# Reshaping a nanobody against ribosomal protein L35Ae

The starting design is a nanobody that sits across strands and loops of 50S ribosomal protein L35Ae from unclassified Candidatus Bathyarchaeota, using all three CDR loops and a little framework. Every structure and outcome here is computed, and none has been checked by experiment.

Target sequence: MEAVFIGYRRGPKTQNPREVLIRVRGNPGALIGRKVYWVDPKGRRSVGVIVAKHGCGDVWRARFKRPPPPQLIGSMLQIA

Starting design: QVQLVESGGGLVQAGGSLRLSCAASGSISSIYWMGWYRQAPGKERELVAAINVGGGGTYYADSVKGRFTISRDNAKNTVYLQMNSLKPEDTAVYYCAAIDYRTAERYWGQGTQVTVSS

A model of the two together, with the target as the first chain:
Amino acid sequence: MEAVFIGYRRGPKTQNPREVLIRVRGNPGALIGRKVYWVDPKGRRSVGVIVAKHGCGDVWRARFKRPPPPQLIGSMLQIA
Amino acid sequence: QVQLVESGGGLVQAGGSLRLSCAASGSISSIYWMGWYRQAPGKERELVAAINVGGGGTYYADSVKGRFTISRDNAKNTVYLQMNSLKPEDTAVYYCAAIDYRTAERYWGQGTQVTVSS
């Protein structure tokens, strides 16, 4: 299952700076708790977890210790 | 399977320029990064530059920033490395590499020699 990395969660006062926004197409069921990952240019994986739905649409929040950098906005992520 | 074919290497004087090309073929639909590594004698292979397939975001090693430019021709599935202001320390075998976003596997080309004389 694939997602598109669309940006970072805005929250200027939050203590949770590692959250990103992802768009998931299709008819996904519950995604909270699912793993999601990105691959850096050196081939290293960084793994995150889907933690919440974001709004009413097809956007979800995922938490990473090392989030994708801005250069990857618009790129694919793999949901495991 | 992914095949990568490099071209454009050679001998050049310091301060000169070269342009490397790498054409990708095979099962390339999930290729995520394409780029260039280099390996000088007695050294480990190091990432030089990479470009994200899709978003176009780029990465450069600090040692080449401002001198090297990576680009991609989507229609030909080809990446280019424009190397300007070459230094003797840029002498190495340059390898094209590709990374699959589904598996994180890395594919390698055969390598092309770049030699920069003083």
């Amino acid at each position: 299952m694939e997602a598109v990395f669309i940006g970072y969660r805005r929250g200027p006062k939050t203590q949770n700076p590692r959250e990103v926004l992802i768009r998931v197409r299709g008819n996904p069921g519950a995604l909270i708790g699912r793993k999601v990952y990105w691959v850096d240019p050196k081939g290293r994986r960084s793994v995150g977890v889907i933690v919440a739905k974001h709004g009413c649409g097809d956007v979800w929040r995922a938490r990473f210790k090392r989030p994708p950098p801005p250069q990857l906005i618009g790129s694919m992520l793999q949901i495991a | 399977q992914v095949q990568l074919v490099e071209s454009g290497g050679g001998l050049v004087q310091a301060g000169g320029s070269l342009r490397l090309s790498c054409a990708a073929s095979g099962s390339i639909s999930s290729i995520y990064w394409m780029g260039w590594y280099r390996q000088a004698p007695g050294k480990e292979r190091e990432l030089v530059a990479a470009i994200n397939v899709g978003g176009g975001g780029t990465y450069y090693a600090d040692s080449v920033k401002g001198r090297f430019t990576i680009s991609r021709d989507n229609a030909k599935n080809t990446v280019y490395l424009q190397m300007n202001s070459l230094k003797p320390e840029d002498t190495a075998v340059y390898y094209c590499a590709a990374i699959d976003y589904r598996t994180a596997e890395r594919y390698w080309g055969q390598g092309t020699q770049v030699t920069v004389s003083s």

Residues are numbered sequentially along each chain, without an antibody scheme. In CDR1, Tyr32 lies against target Val39, Ser75 and Met76, while Trp33 meets target Val39, Asp40, Pro41 and Leu72. In CDR2, Asn52 touches target Leu72, and Tyr59 joins framework Leu47 against target Pro41. CDR3 reaches target Glu2 through Tyr101 and Arg102.

Each variant is made from, and compared with, the best design so far, called the parent.

## 1. N52M/R102Y

Q: How does N52M/R102Y affect complex formation?

A: It is predicted to be strongly disfavoured. In the parent, Asn52 touches target Leu72 and Arg102 forms a salt bridge with target Glu2. The variant has no reliable modelled placement. Tyrosine cannot supply the positive charge, but neither substitution can be blamed alone.

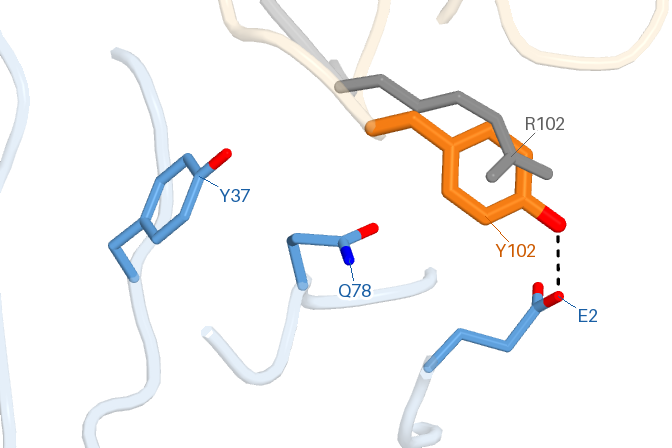
R102Y near target Glu2, Tyr37 and Gln78, with the old side chain gray, the new one orange and target residues blue. Throughout, dashed lines are the polar contacts of just the one model drawn; a bond that most other predictions lack is treated as absent in the text.

## 2. G55S

Q: Does the nanobody bind better with G55S?

A: Yes, it is predicted to bind far better, and this becomes the parent. CDR2's Gly55 only grazes target Ile73. Serine rests on target Leu72 and hydrogen-bonds to the Gln71 backbone, so its small hydroxyl probably anchors the loop.

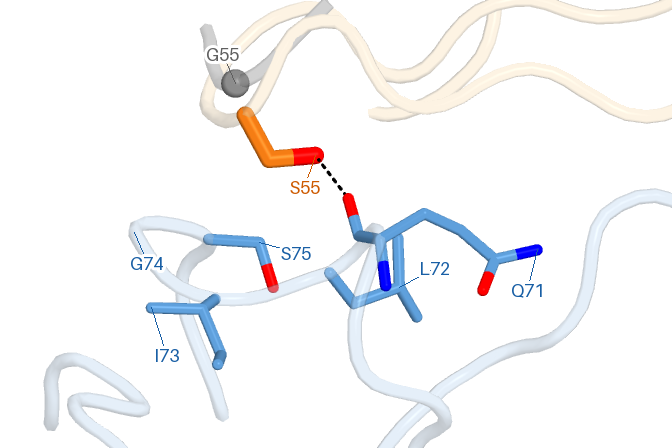
G55S beside target residues Gln71 to Ser75.

## 3. Y32M/D100S

Q: Does Y32M/D100S make the binder stick better?

A: Yes, predicted binding improves, and both substitutions carry forward. Met32 keeps tyrosine's contact with target Val39 but gives up packing and hydrogen bonds at Ser75 and Met76. CDR3 position 100 makes no lasting contact either way. Binder Asn52 gains a hydrogen bond to target Ser75, and binder Ser55 reaches target Gly74. CDR2 may seat better, though neither substitution is tested separately.

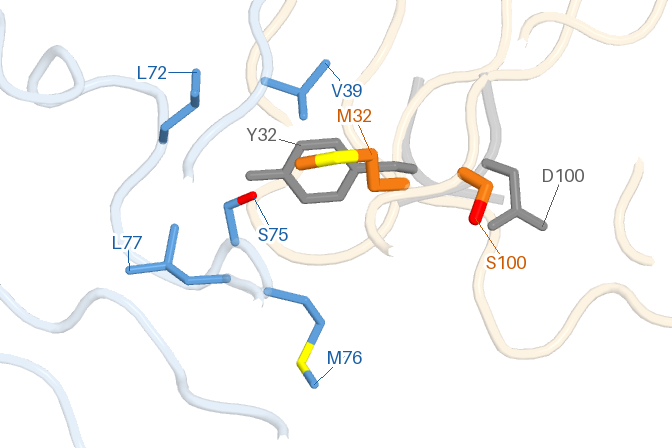
Y32M/D100S with target Val39, Ser75 and Met76.

## 4. W33L

Q: Is the W33L variant a stronger binder than the parent?

A: No, it is predicted to be much weaker. Binder Trp33 hydrogen-bonds to the backbone of target Val39 and Asp40 and covers Asp40, Pro41 and Leu72. With leucine, no dependable arrangement emerges, probably because it lacks the broad indole ring and its NH donor.

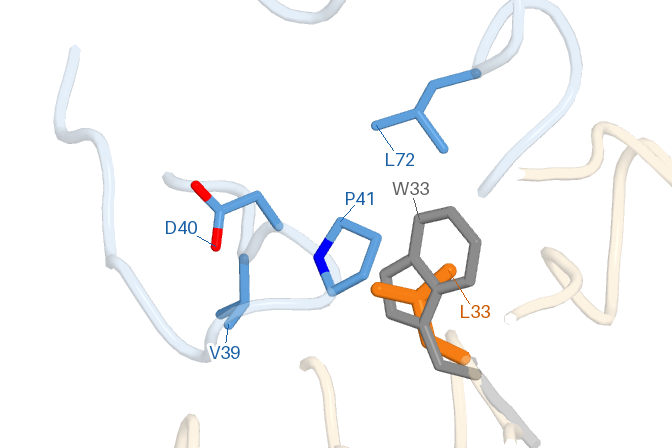
W33L with target Val39, Asp40, Pro41 and Leu72.

## 5. S55A

Q: Would S55A tighten or loosen the grip?

A: Loosen it, by prediction. Alanine still touches target Leu72 but loses the Gln71 hydrogen bond and the Gly74 contact. Binder Asn52 also releases target Ser75. This points to the serine hydroxyl as the useful feature.

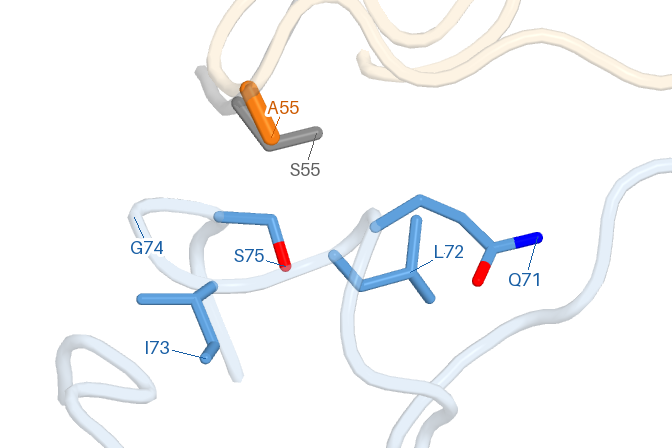
S55A beside target residues Gln71 to Ser75.

## 6. Y59L

Q: Y59L would impair recognition of the target. True?

A: True, predicted recognition suffers greatly. Both side chains touch target Pro41, but their neighbours shift. Binder Tyr37 and Ile99 gain contacts with that proline as Leu47 leaves it, and binder Trp33 and Asn52 lose hydrogen bonds to target Asp40 and Ser75, respectively. The flat aromatic ring may position this target loop better than branched leucine.

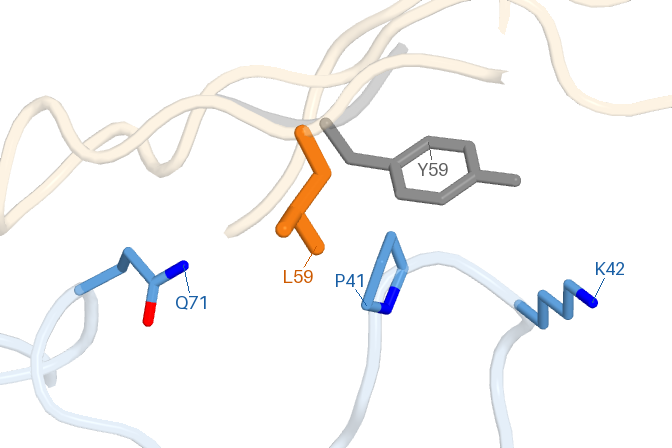
Y59L with target Pro41, Lys42 and Gln71.

## 7. A104N

Q: What does A104N do to complex formation?

A: It is predicted to leave it about the same, so the parent stays. CDR3's Ala104 leans on target Arg45, whereas asparagine hydrogen-bonds to the backbone of target Gly43. The trade appears roughly even.

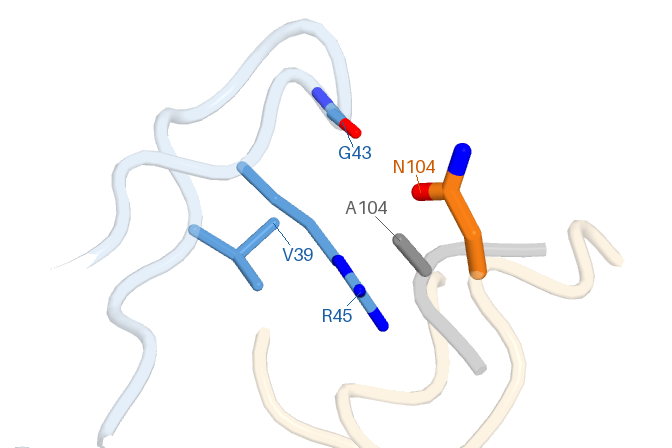
A104N with target Val39, Gly43 and Arg45.

## 8. S55D/Y101H

Q: Does the nanobody bind better with S55D/Y101H?

A: No, modelled binding is far worse. Asp55 lies along target Leu72 to Gly74 without the Gln71 hydrogen bond. His101 keeps tyrosine's hydrogen bond to target Glu2 and contact with Met76, but no longer packs against Glu2. Binder Met32, Trp33 and Arg106 also lose contacts. Charged aspartate cannot donate a hydrogen bond as serine does, though either substitution could be responsible.

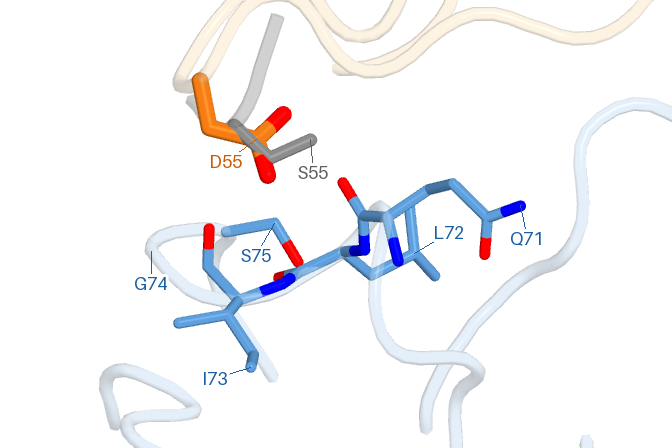
S55D beside target residues Gln71 to Ser75.

## 9. N52K

Q: Does N52K help the binder stick?

A: No, it makes predicted binding much worse. Lysine keeps the hydrogen bond to target Ser75 and adds packing there and on Leu72. However, binder Trp33 and Ser55 lose their bonds to target Asp40 and Gln71, suggesting that the longer side chain displaces its neighbours.

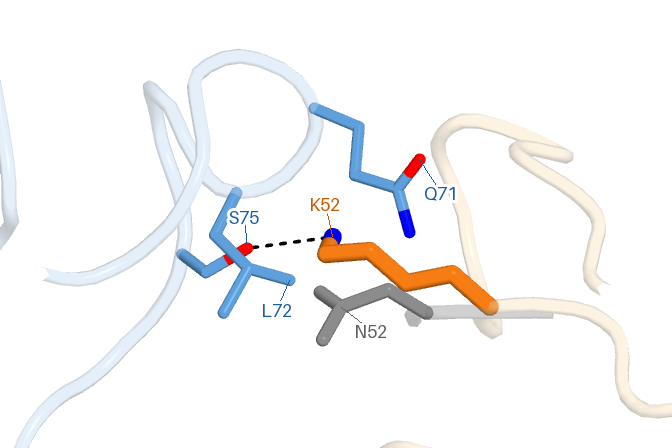
N52K with target Gln71, Leu72 and Ser75.

## 10. W33R

Q: Is the W33R variant stronger than the parent?

A: No, its computed binding is far weaker. Tryptophan's fit against target Val39 to Pro41 and Leu72 gives way to an uncertain placement. Arginine is large and donates hydrogen bonds, but a flexible, charged chain seems a poor match for proline and leucine.

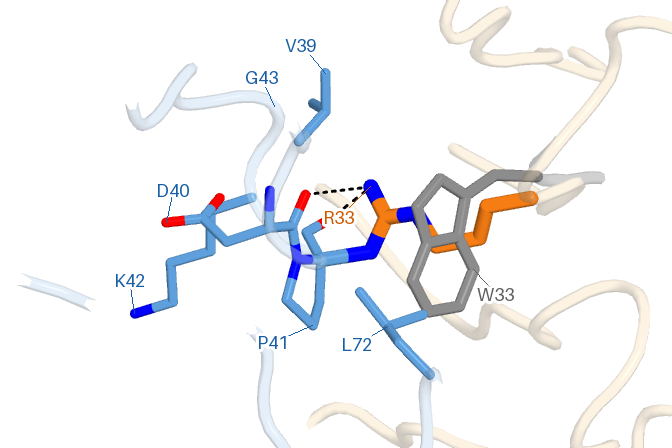
W33R with target Val39 to Gly43 and Leu72.

## 11. N52Q

Q: Would N52Q tighten or loosen the grip?

A: It is expected to loosen it greatly. Glutamine touches target Ser75 without asparagine's hydrogen bond, while binder Ile99 gains contact with target Pro41. Since lysine keeps that bond and also fares badly, extra length is the likelier shared problem.

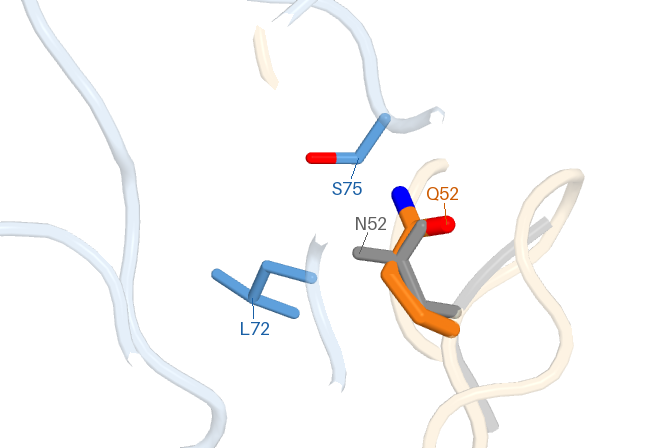
N52Q with target Leu72 and Ser75.

## 12. S55R

Q: S55R would impair recognition. True?

A: True, recognition is predicted to decline. Arginine retains only the contact with target Gly74, losing Leu72 and the Gln71 hydrogen bond, and binder Met32 leaves target Val39. Arginine's donors probably extend too far to replace the hydroxyl.

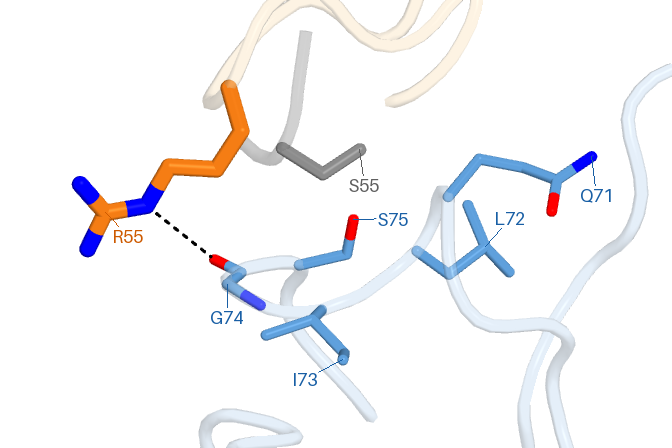
S55R beside target residues Gln71 to Ser75.

## 13. I99W

Q: How does I99W affect complex formation?

A: It is predicted to be disfavoured. CDR3's Ile99 only skims target Val39 to Gly43. Tryptophan presses on target Pro41 and hydrogen-bonds to the Asp40 and Pro41 backbone, but binder Asn52 and Ala104 lose their holds on target Ser75 and Arg45. Accommodating the ring may cost more than it returns.

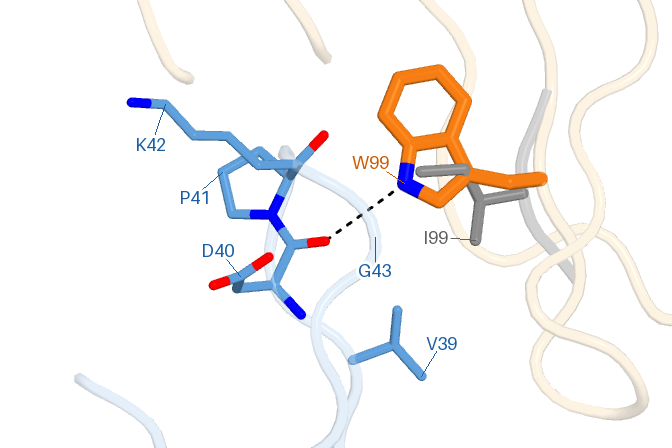
I99W beside target residues Val39 to Gly43.

## 14. S55G

Q: Does the nanobody bind better with S55G?

A: No, predicted binding is worse. Glycine merely brushes target Ile73 to Ser75, with no bond to Gln71. Binder Asn52 and Arg106 also lose hydrogen bonds to target Ser75 and Lys42. The reversal again supports serine as an anchor.

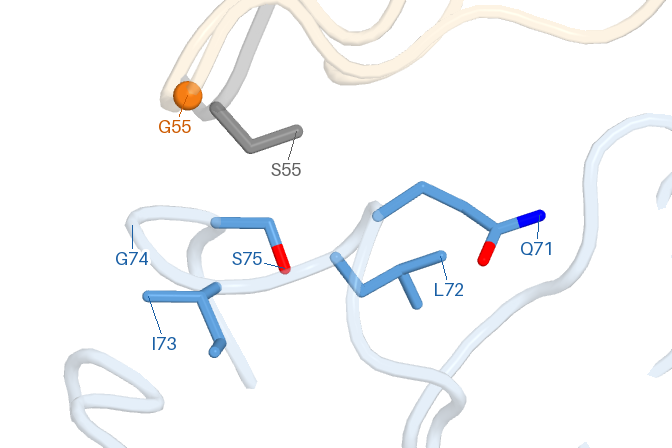
S55G beside target residues Gln71 to Ser75.

## 15. G57T

Q: Does G57T make the binder stick better?

A: No, modelled binding falls sharply. CDR2's Gly57 hardly reaches target Gln71, while threonine packs against it and bonds to its backbone. Binder Ser55 leaves target Gly74, and binder Arg102 gains target Gln78. These contacts do not explain the drop; the loop may need glycine's backbone freedom.

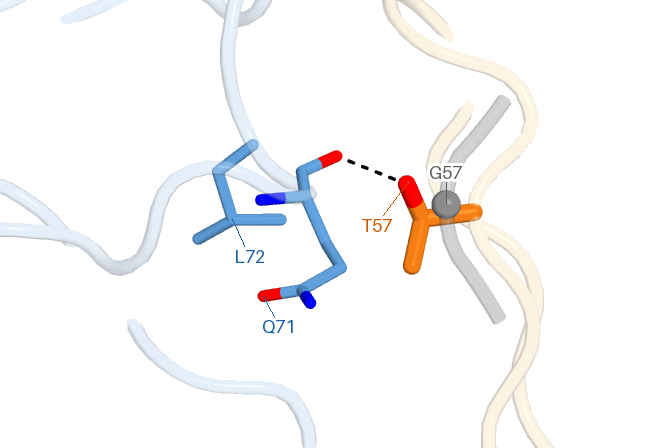
G57T with target Gln71 and Leu72.

## 16. G54L

Q: Is the G54L variant a stronger binder than the parent?

A: Yes, it is predicted to be stronger and becomes the parent. CDR2's Gly54 scarcely meets target Gly74 and Ser75, whereas leucine rests on Ser75 and Met76. Binder Met32 moves from target Val39 to that same patch, and binder Trp33 packs against Val39. The added nonpolar packing apparently outweighs losing binder Asn52's bond to target Ser75 and binder Ser55's contact with target Gly74.

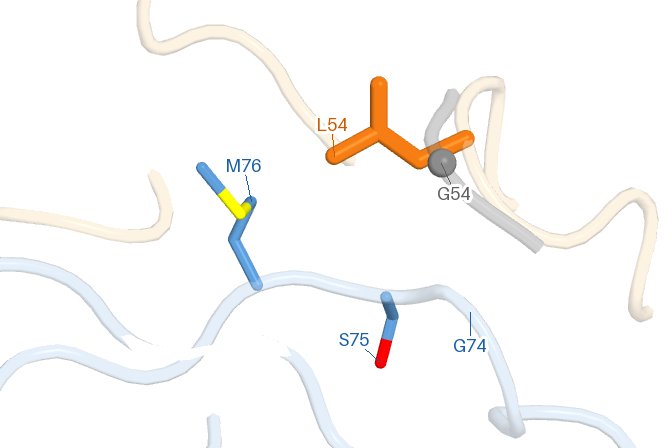
G54L with target Gly74, Ser75 and Met76.

## 17. R102N

Q: Would R102N tighten or loosen the grip?

A: The prediction is a looser grip. Position 102 keeps its backbone hydrogen bond to target Arg45, but neutral asparagine loses the salt bridge with target Glu2, the likely cause. Binder Met32 also trades target Ser75 for Val39.

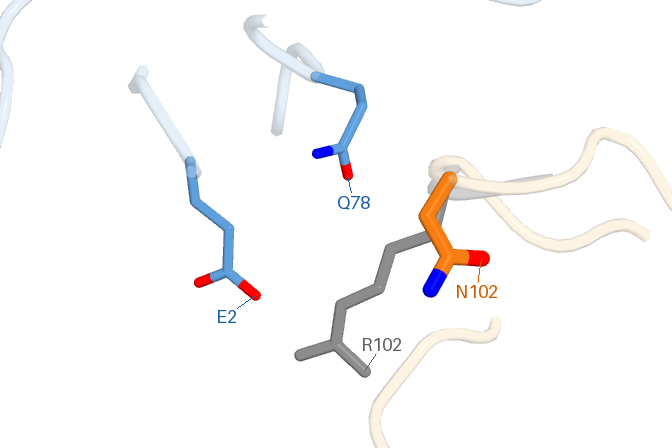
R102N with target Glu2 and Gln78.

## What this target wants from a binder

The best design carries Y32M/G54L/G55S/D100S. It is predicted to bind far better than the start, with a confidently modelled interface.

Final design: QVQLVESGGGLVQAGGSLRLSCAASGSISSIMWMGWYRQAPGKERELVAAINVLSGGTYYADSVKGRFTISRDNAKNTVYLQMNSLKPEDTAVYYCAAISYRTAERYWGQGTQVTVSS

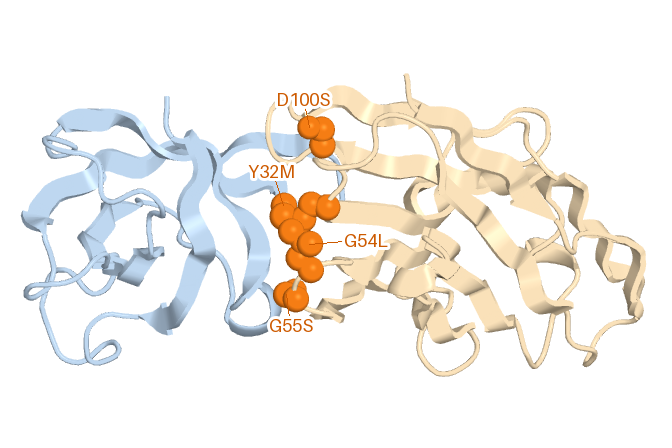
The final complex, with the target pale blue, the binder pale orange and side chains that differ from the start as orange spheres.

The predictions favour aromatic rings at binder Trp33 and Tyr59 around target Pro41, with the tryptophan also bonding to nearby backbone. Along target Gln71 to Met76, they favour a small hydroxyl at binder position 55 and a nonpolar leucine at 54. Opposite target Glu2, they favour the positive charge of binder Arg102. Binder Met32 and Ser100 are supported only as a pair, and position 104 accepts alanine or asparagine.

They disfavour replacing either aromatic ring with the side chains tried, lengthening binder Asn52, giving up Ser55, or adding bulk at binder Gly57 and Ile99. A new hydrogen bond alone does not ensure better predicted binding, since several variants gain one and still fall behind their parent.